# Fitting a minibinder to a putative pre-16S rRNA nuclease

The target, a putative pre-16S rRNA nuclease from Bacteroidota: MSRILAIDYGKKRTGLAVTDPFGMIAFGLKTVKTSELMIFLNSYLYKERVKTLIVGDPKKWKNQYFDLEKDIQTFIKNFRSIFEKIPVVRVDERFTSKIAKDSITYIKLKKKYRKNKALIDEISAVLILQDYLG

The starting design, an 87-residue helical minibinder: NEEILKKMIRVIKKLRKRLKKYGLSREEILVASFIFSYFFKDAKTVEELPESLEEAIEKVKKVLSKSLSEEQIKELRKELIEELFKQ

Backbone model:
């Protein structure tokens, strides 16, 4: 039994979501500083079996995202060099951040959650993972 | 803990199947799935699952009120409650 892990990679912050051990439904995990992402993953993957890493694909639509995709590819290269047995799959995330914001509004979560950008990043990762799971 | 997780999985799978049958869009189904996982994450015992389910259904009703009739919500609630208590 192995989990599936998903990230919404951002310049400063990365949201994470993970499945149950059966790989069936998605839950929010946390948001980390992107500079600390590999440290977090080393610790998490030591404790939890993960069979697949899902990385959002922000899709190329403007030059301003060129540097982000380069950062993502560098991260994937580093991740794969350490965790050689865990495949990386890319999933379209162009609209998940908007859906995440709309979901918070619709649910009327606590005020601190609605204003918390880390929660929005976490929810975006959940939506990426849920979309992958079908 | 495994029992709780198995019940959550069955309910969310049934939810997605029924919403597809009702003709909801992919985005609407993703929103509903997120709402259910969010409220289920807080349940720590099997006895808390019915309350979490009811909270999730109420939010889905509000969020998707233009896409689901009151009768569809009643039918959905009945089916999900039955799924929750299935052996």
């Amino acid at each position: 039994m192995s989990r599936i892990l998903a990230i919404d990679y951002g310049k400063k912050r990365t949201g994470l979501a993970v499945t149950d051990p059966f790989g069936m439904i998605a839950f929010g995990l946390k948001t980390v500083k992107t500079s600390e992402l590999m440290i977090f993953l080393n610790s998490y993957l030591y404790k939890e079996r993960v069979k697949t890493l899902i990385v959002g694909d922000p899709k190329k639509w403007k030059n301003q995202y060129f540097d982000l995709e380069k950062d993502i590819q560098t991260f994937i290269k580093n991740f794969r060099s350490i965790f050689e047995k865990i495949p990386v799959v890319r999933v379209d995330e162009r609209f998940t951040s908007k859906i995440a914001k709309d979901s918070i509004t619709y649910i009327k979560l606590k005020k601190k959650y609605r204003k918390n950008k880390a929660l929005i990043d976490e929810i975006s990762a959940v939506l990426i993972l849920q979309d992958y799971l079908g | 803990n495994e029992e709780i997780l198995k019940k959550m999985i069955r309910v969310i799978k049934k939810l997605r199947k029924r919403l597809k049958k009702y003709g909801l869009s992919r985005e609407e189904i993703l929103v509903a799935s997120f709402i259910f996982s969010y409220f289920f994450k807080d349940a720590k015992t099997v006895e808390e699952l019915p309350e979490s389910l009811e909270e999730a259904i109420e939010k889905v009703k509000k969020v998707l009120s233009k896409s689901l009739s009151e009768e569809q919500i009643k039918e959905l609630r009945k089916e999900l409650i039955e799924e929750l208590f299935k052996q």

The binder's helix 1 lies along the target loop containing F22, M24 and I25. Helix 2 crosses the target's helices, meeting I99, I107, I123, V126, Q130 and D131, and reaches its strand at F27. Helix 3 touches target Y106 and I107.

All structures and binding effects here are computed, not measured, and may be mistaken. Mutations are always in the binder, and each trial is made on the running best and compared with it.

## Around the target's helices

Problem 1. Binder R16 hydrogen-bonds to the backbone of target G134, R26 forms a salt bridge with target D131, F34 packs on target S103, I107, I123 and V126, and V63 on target Y106. What does R16M+R26F+F34V+V63A do?

Solution. Predicted affinity falls sharply, and no reliable pose emerges. Losing the salt bridge and the large ring could both matter, but the four effects cannot be separated.

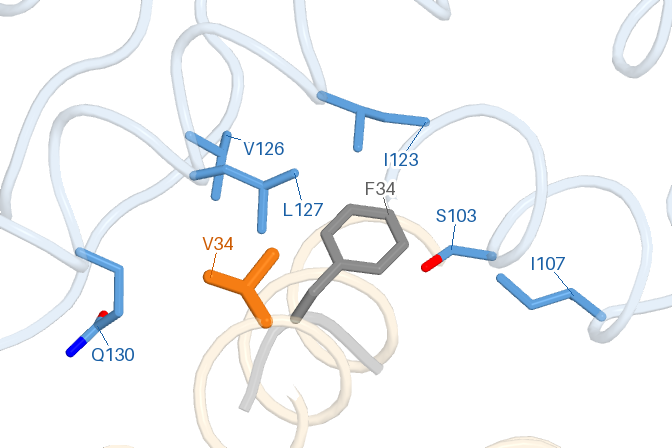
F34V near target I107, I123 and V126, with the old side chain gray, the new one orange and target residues blue. Dashes in these pictures mark polar contacts in a single prediction; the description keeps to bonds found in a majority of the models.

Problem 2. What about R16M alone, which replaces the arginine bonded to target G134?

Solution. It is expected to be a much stronger binder and becomes the running best. M16 packs on target Q130, and binder S37 gains a hydrogen bond to the backbone of target A26. A flexible, uncharged chain may settle here more easily than arginine. A useful mutation can thus hide in a poor combination.

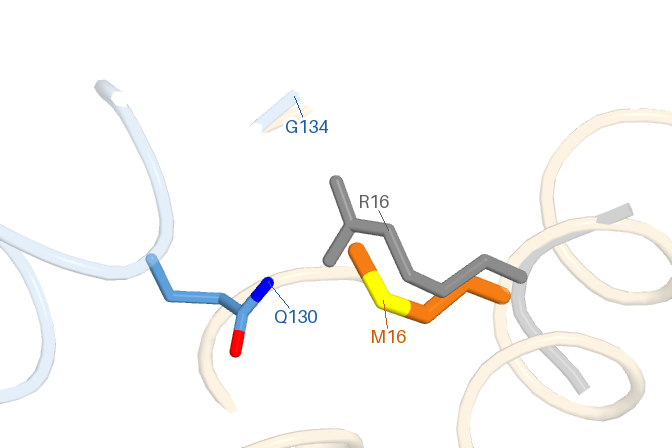
R16M with target Q130 and G134.

Problem 3. Binder L64, in helix 3, has no lasting target contact. How does L64H fare?

Solution. It scores about level with the running best and is not kept. Histidine also stays clear of the target, which probably explains the indifference.

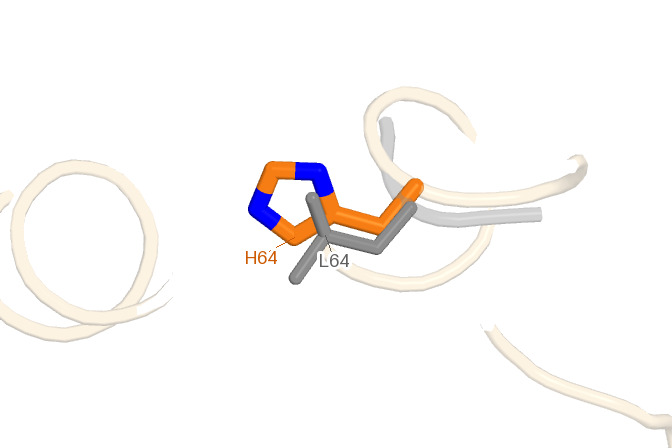
L64H, with no target residue near enough to draw.

Problem 4. Binder E27 rests on target F95 and I99. What follows from E27G?

Solution. The mutation is predicted to stabilize the complex and is carried forward. Glycine hardly reaches either residue, while binder R26 now packs on F95. Removing a charge from a hydrophobic patch may outweigh the lost contact.

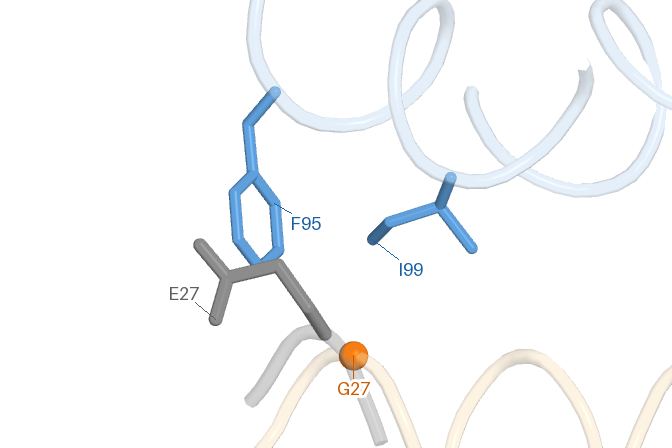
E27G with target F95 and I99.

## Helix 1 and the target loop

Problem 5. Binder E2 touches target F22, and L5 touches target D20, P21, F22 and F27. R26 meets target F95 and D131, and V63 target Y106. What does E2W+L5K+R26Y+V63K do?

Solution. It scores far below the running best, with no dependable pose. A charge among L5's mostly nonpolar partners and the loss of R26's salt bridge are possible causes.

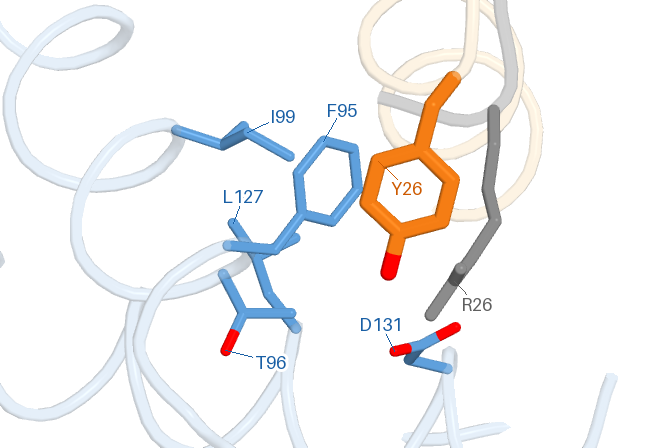
R26Y laid onto the earlier design's pose, near target F95, I99 and D131.

Problem 6. Binder E2 and L5 lie on that same loop, M16 touches target Q130, and S37 bonds to target A26 and packs on F27. How does E2D+L5V+M16V+S37N compare?

Solution. It is expected to be a much weaker binder, and its placement is uncertain. Three side chains get shorter and may no longer reach their partners, though none is tested alone.

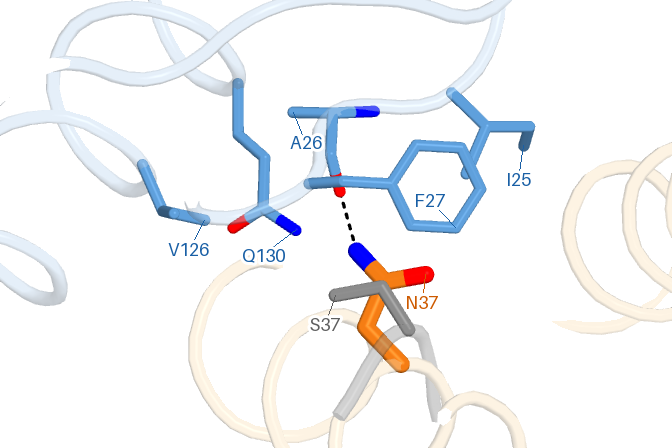
S37N near target I25, A26 and F27.

Problem 7. Binder I9 packs on target D20, M24 and I25, I12 on target I25, and M16 on target Q130, while K59 grazes target Y106 and I107. What comes of I9N+I12F+M16Y+K59I?

Solution. Predicted affinity drops steeply. N9 retains only M24 and Y16 has no stable contact, although F12 keeps I25 and I59 reaches target Y106 and K110. The gains in helix 3 apparently cannot offset the losses in helix 1.

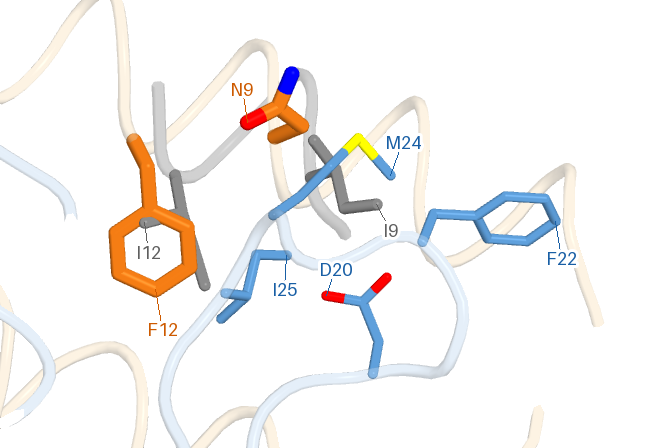
I9N and I12F with target D20, F22, M24 and I25.

Problem 8. Binder K13 lies against target M24. What is the effect of K13F?

Solution. It is expected to hurt. Phenylalanine still packs on M24, so the contacts do not explain the decline.

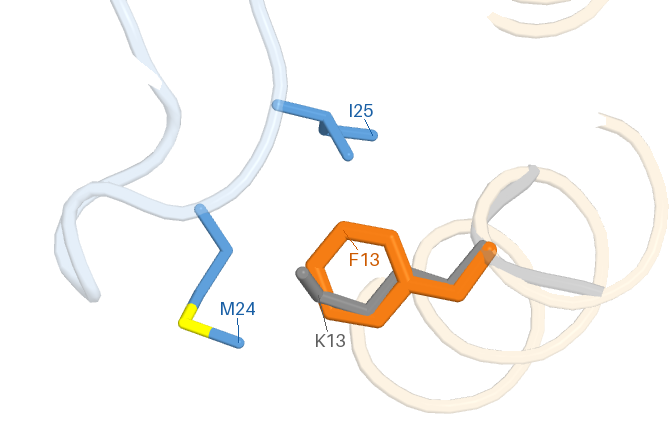
K13F with target M24 and I25.

## Helices 2 and 3

Problem 9. Binder F34 sits on target I107, I123 and V126. What does F34K do?

Solution. It is predicted to destabilize the complex greatly, leaving no credible pose. Lysine probably cannot replace a broad nonpolar ring, and burying its charge among these hydrophobic residues would be costly.

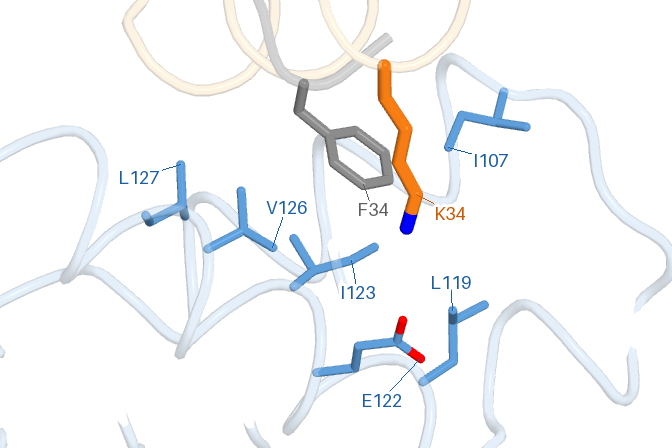
F34K near target I107, I123 and V126.

Problem 10. Binder K59 only brushes target Y106 and I107. How does K59W fare?

Solution. Predicted affinity is essentially unchanged, and the running best stays. Tryptophan packs on target I107 and Y113, but binder F34 loses I107, so gain and loss may cancel.

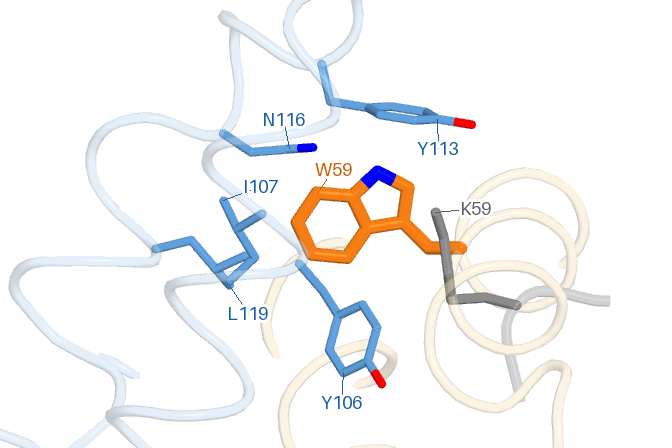
K59W with target Y106, I107 and Y113.

Problem 11. Binder I12 touches target I25, and V31 scarcely reaches target I99, S103 and L127. S37 contacts target A26 and F27, and E70 has no regular partner. What does I12V+V31I+S37T+E70D do?

Solution. It is expected to be a stronger binder and becomes the running best. I31 packs on all three of its target neighbours, and T37 keeps the backbone hydrogen bond while adding packing on A26. V12 retains I25, and D70 stays off the target. The extra carbons at 31 and 37 may fill small gaps, but no mutation can be credited individually.

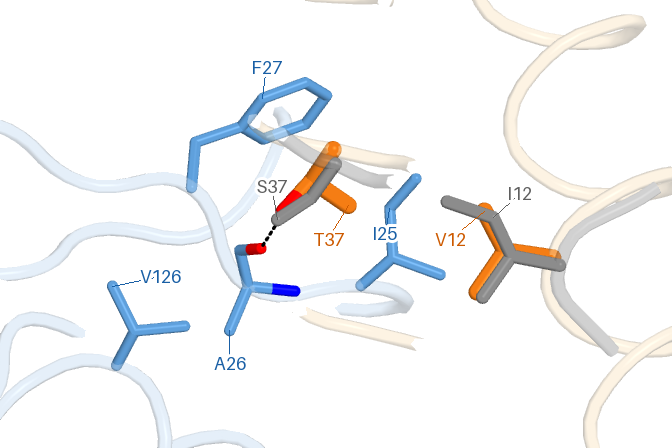
S37T and I12V with target I25, A26, F27 and V126.

Problem 12. Binder K59 now packs on target I107 and hydrogen-bonds to the backbone of I107 and K108. What happens with K59E?

Solution. It scores about the same and is set aside. Glutamate packs on both residues and bonds to K108's backbone. Since tryptophan is also neutral here, this position seems to demand no particular charge.

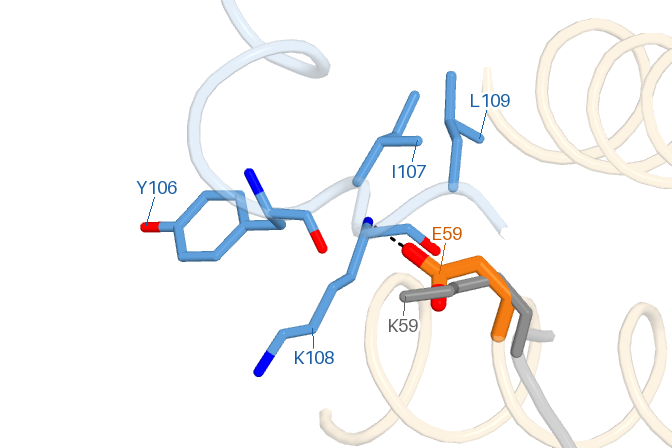
K59E with target Y106, I107, K108 and L109.

Problem 13. Binder L30 packs on target Q130 and D131. What does L30K bring?

Solution. Predicted affinity falls. Lysine forms a salt bridge with D131, but binder M16, R26 and I31 lose packing on target Q130, F95 and S103, respectively. The ion pair seems not to repay the disturbed fit.

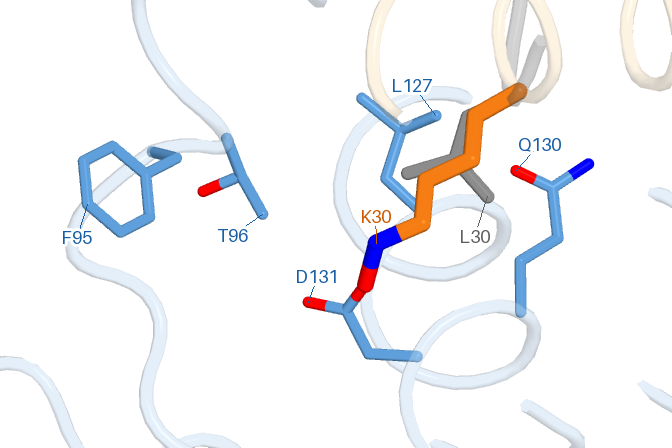
L30K with target L127, Q130 and D131.

Problem 14. Binder T37 bonds to the backbone of target A26 and packs on A26 and F27. How does T37Y compare?

Solution. It scores far below the running best. Tyrosine keeps F27 but bonds to target G28's backbone instead, and binder E2 and L5 lose target F22 and P21. The ring is probably too bulky and shifts the binder.

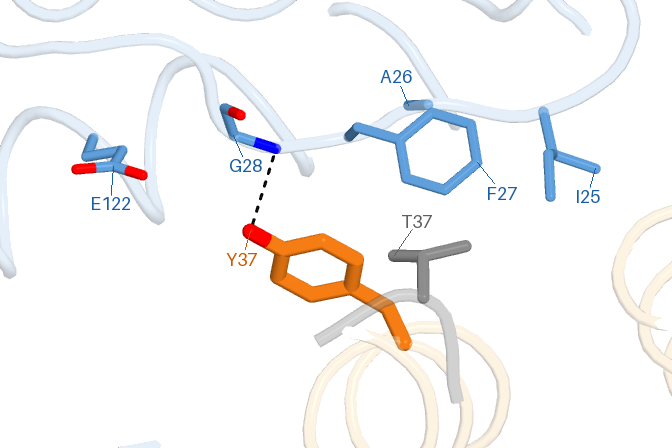
T37Y with target A26, F27 and G28.

Problem 15. Binder E2 touches target F22, and R26 target F95 and D131. I31 packs on target I99, S103 and L127, and F34 on target I107, L109, I123 and V126. What does E2D+R26L+I31R+F34Y do?

Solution. It is predicted to destabilize the complex severely, and no pose is trustworthy. Polar groups on a largely hydrophobic surface may be responsible, as may the missing salt bridge.

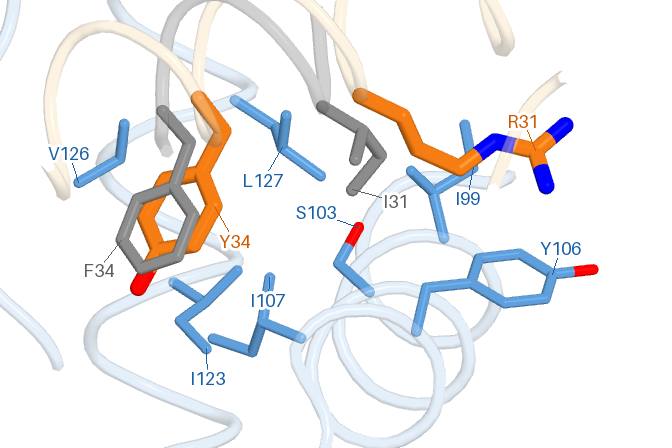
F34Y and I31R near target I99, I107, I123 and L127.

Problem 16. Binder L30 still rests on target Q130 and D131. What is the effect of L30I?

Solution. It is expected to be a weaker binder. Isoleucine adds target L127, but binder S33 loses target Q130, and binder F34 and Y38 lose target L109. As with lysine, neighbouring contacts suffer, suggesting that leucine's shape matters.

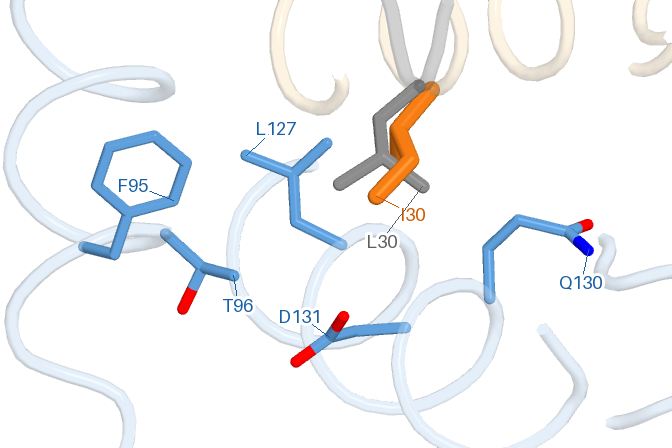
L30I with target L127, Q130 and D131.

## Across helices 1 and 2

Problem 17. Binder E2, L5, M8 and Y38 touch target F22, P21, F27 and L109, respectively. How does E2M+L5F+M8T+Y38E fare?

Solution. The combination is expected to hurt. M2, F5 and T8 all gain partners, and E38 hydrogen-bonds to target K110 and Y113. However, E38 also lies near target E122, and repulsion between them may contribute to the decline.

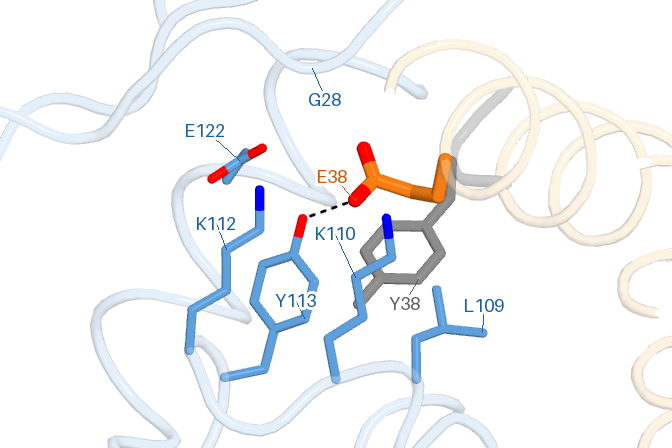
Y38E with target L109, K110, Y113 and E122.

Problem 18. Binder I9 packs on target D20, M24 and I25, and R26 meets target F95 and D131. I31 covers target I99, S103 and L127, and Y38 touches target L109. What follows from I9G+R26Y+I31L+Y38L?

Solution. Predicted affinity falls a long way. G9 just grazes M24, Y26 replaces the salt bridge with a hydrogen bond, L31 keeps only S103, and L38 moves to target Y113. Thinner packing at several sites is the likely cause.

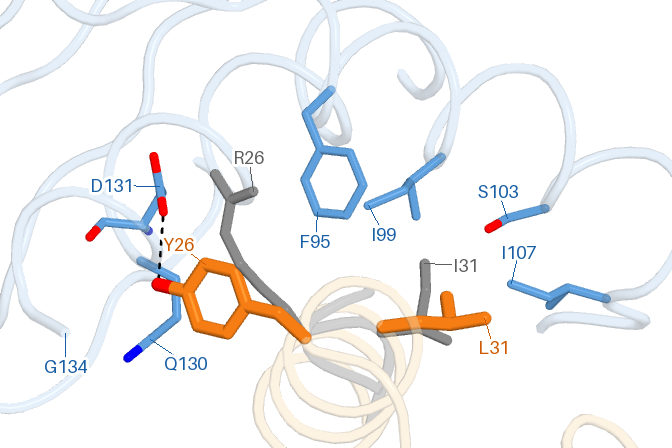
I31L and R26Y with target F95, I99, S103 and D131.

Problem 19. Binder K13 packs on target M24 and now also hydrogen-bonds to its backbone. What does K13S do?

Solution. It is expected to be a much weaker binder. Serine holds no contact, and binder L5 and M8 lose target P21 and F27. Lysine probably supplies both reach and a hydrogen-bond donor, whereas serine lacks the reach and phenylalanine the donor.

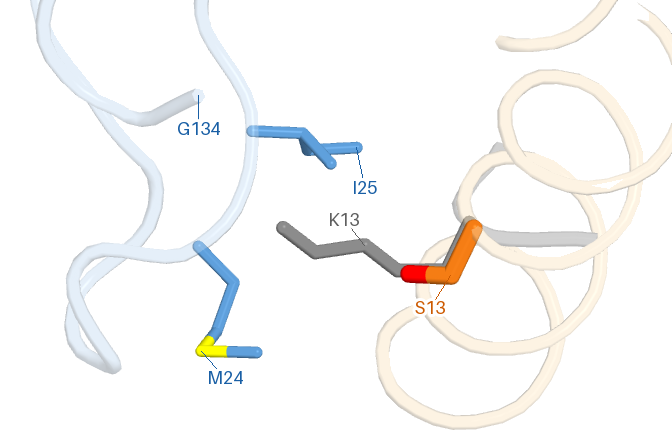
K13S with target M24, I25 and G134.

## What the target wants

The best design comes from trial 11 and carries I12V+R16M+E27G+V31I+S37T+E70D. It scores far above the start, and its interface is modelled with confidence.

Its sequence: NEEILKKMIRVVKKLMKRLKKYGLSRGEILIASFIFTYFFKDAKTVEELPESLEEAIEKVKKVLSKSLSDEQIKELRKELIEELFKQ

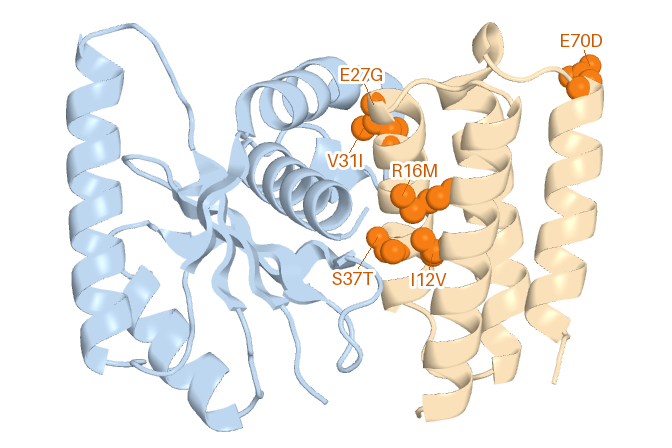
The final complex, target pale blue and binder pale orange, with side chains that differ from the start as orange spheres.

The predictions favor a nonpolar face on binder helix 2: F34 against target I107, L109, I123 and V126, and L30 against target Q130 and D131. They prefer methionine to arginine at binder position 16, and glycine to glutamate at 27. Polar contacts are favored from the long K13 and the small residue at 37 to the target's backbone. Binder I9, I31 and the R26 salt bridge with target D131 also look worth keeping, though they are changed only in combinations. Binder K41 pairs with target E122 but is untested, while positions 59 and 64 appear tolerant.

The predictions argue against lysine at binder positions 30 and 34, a bulky ring at 37, a short side chain at 13, and new contacts gained at the expense of neighbouring packing.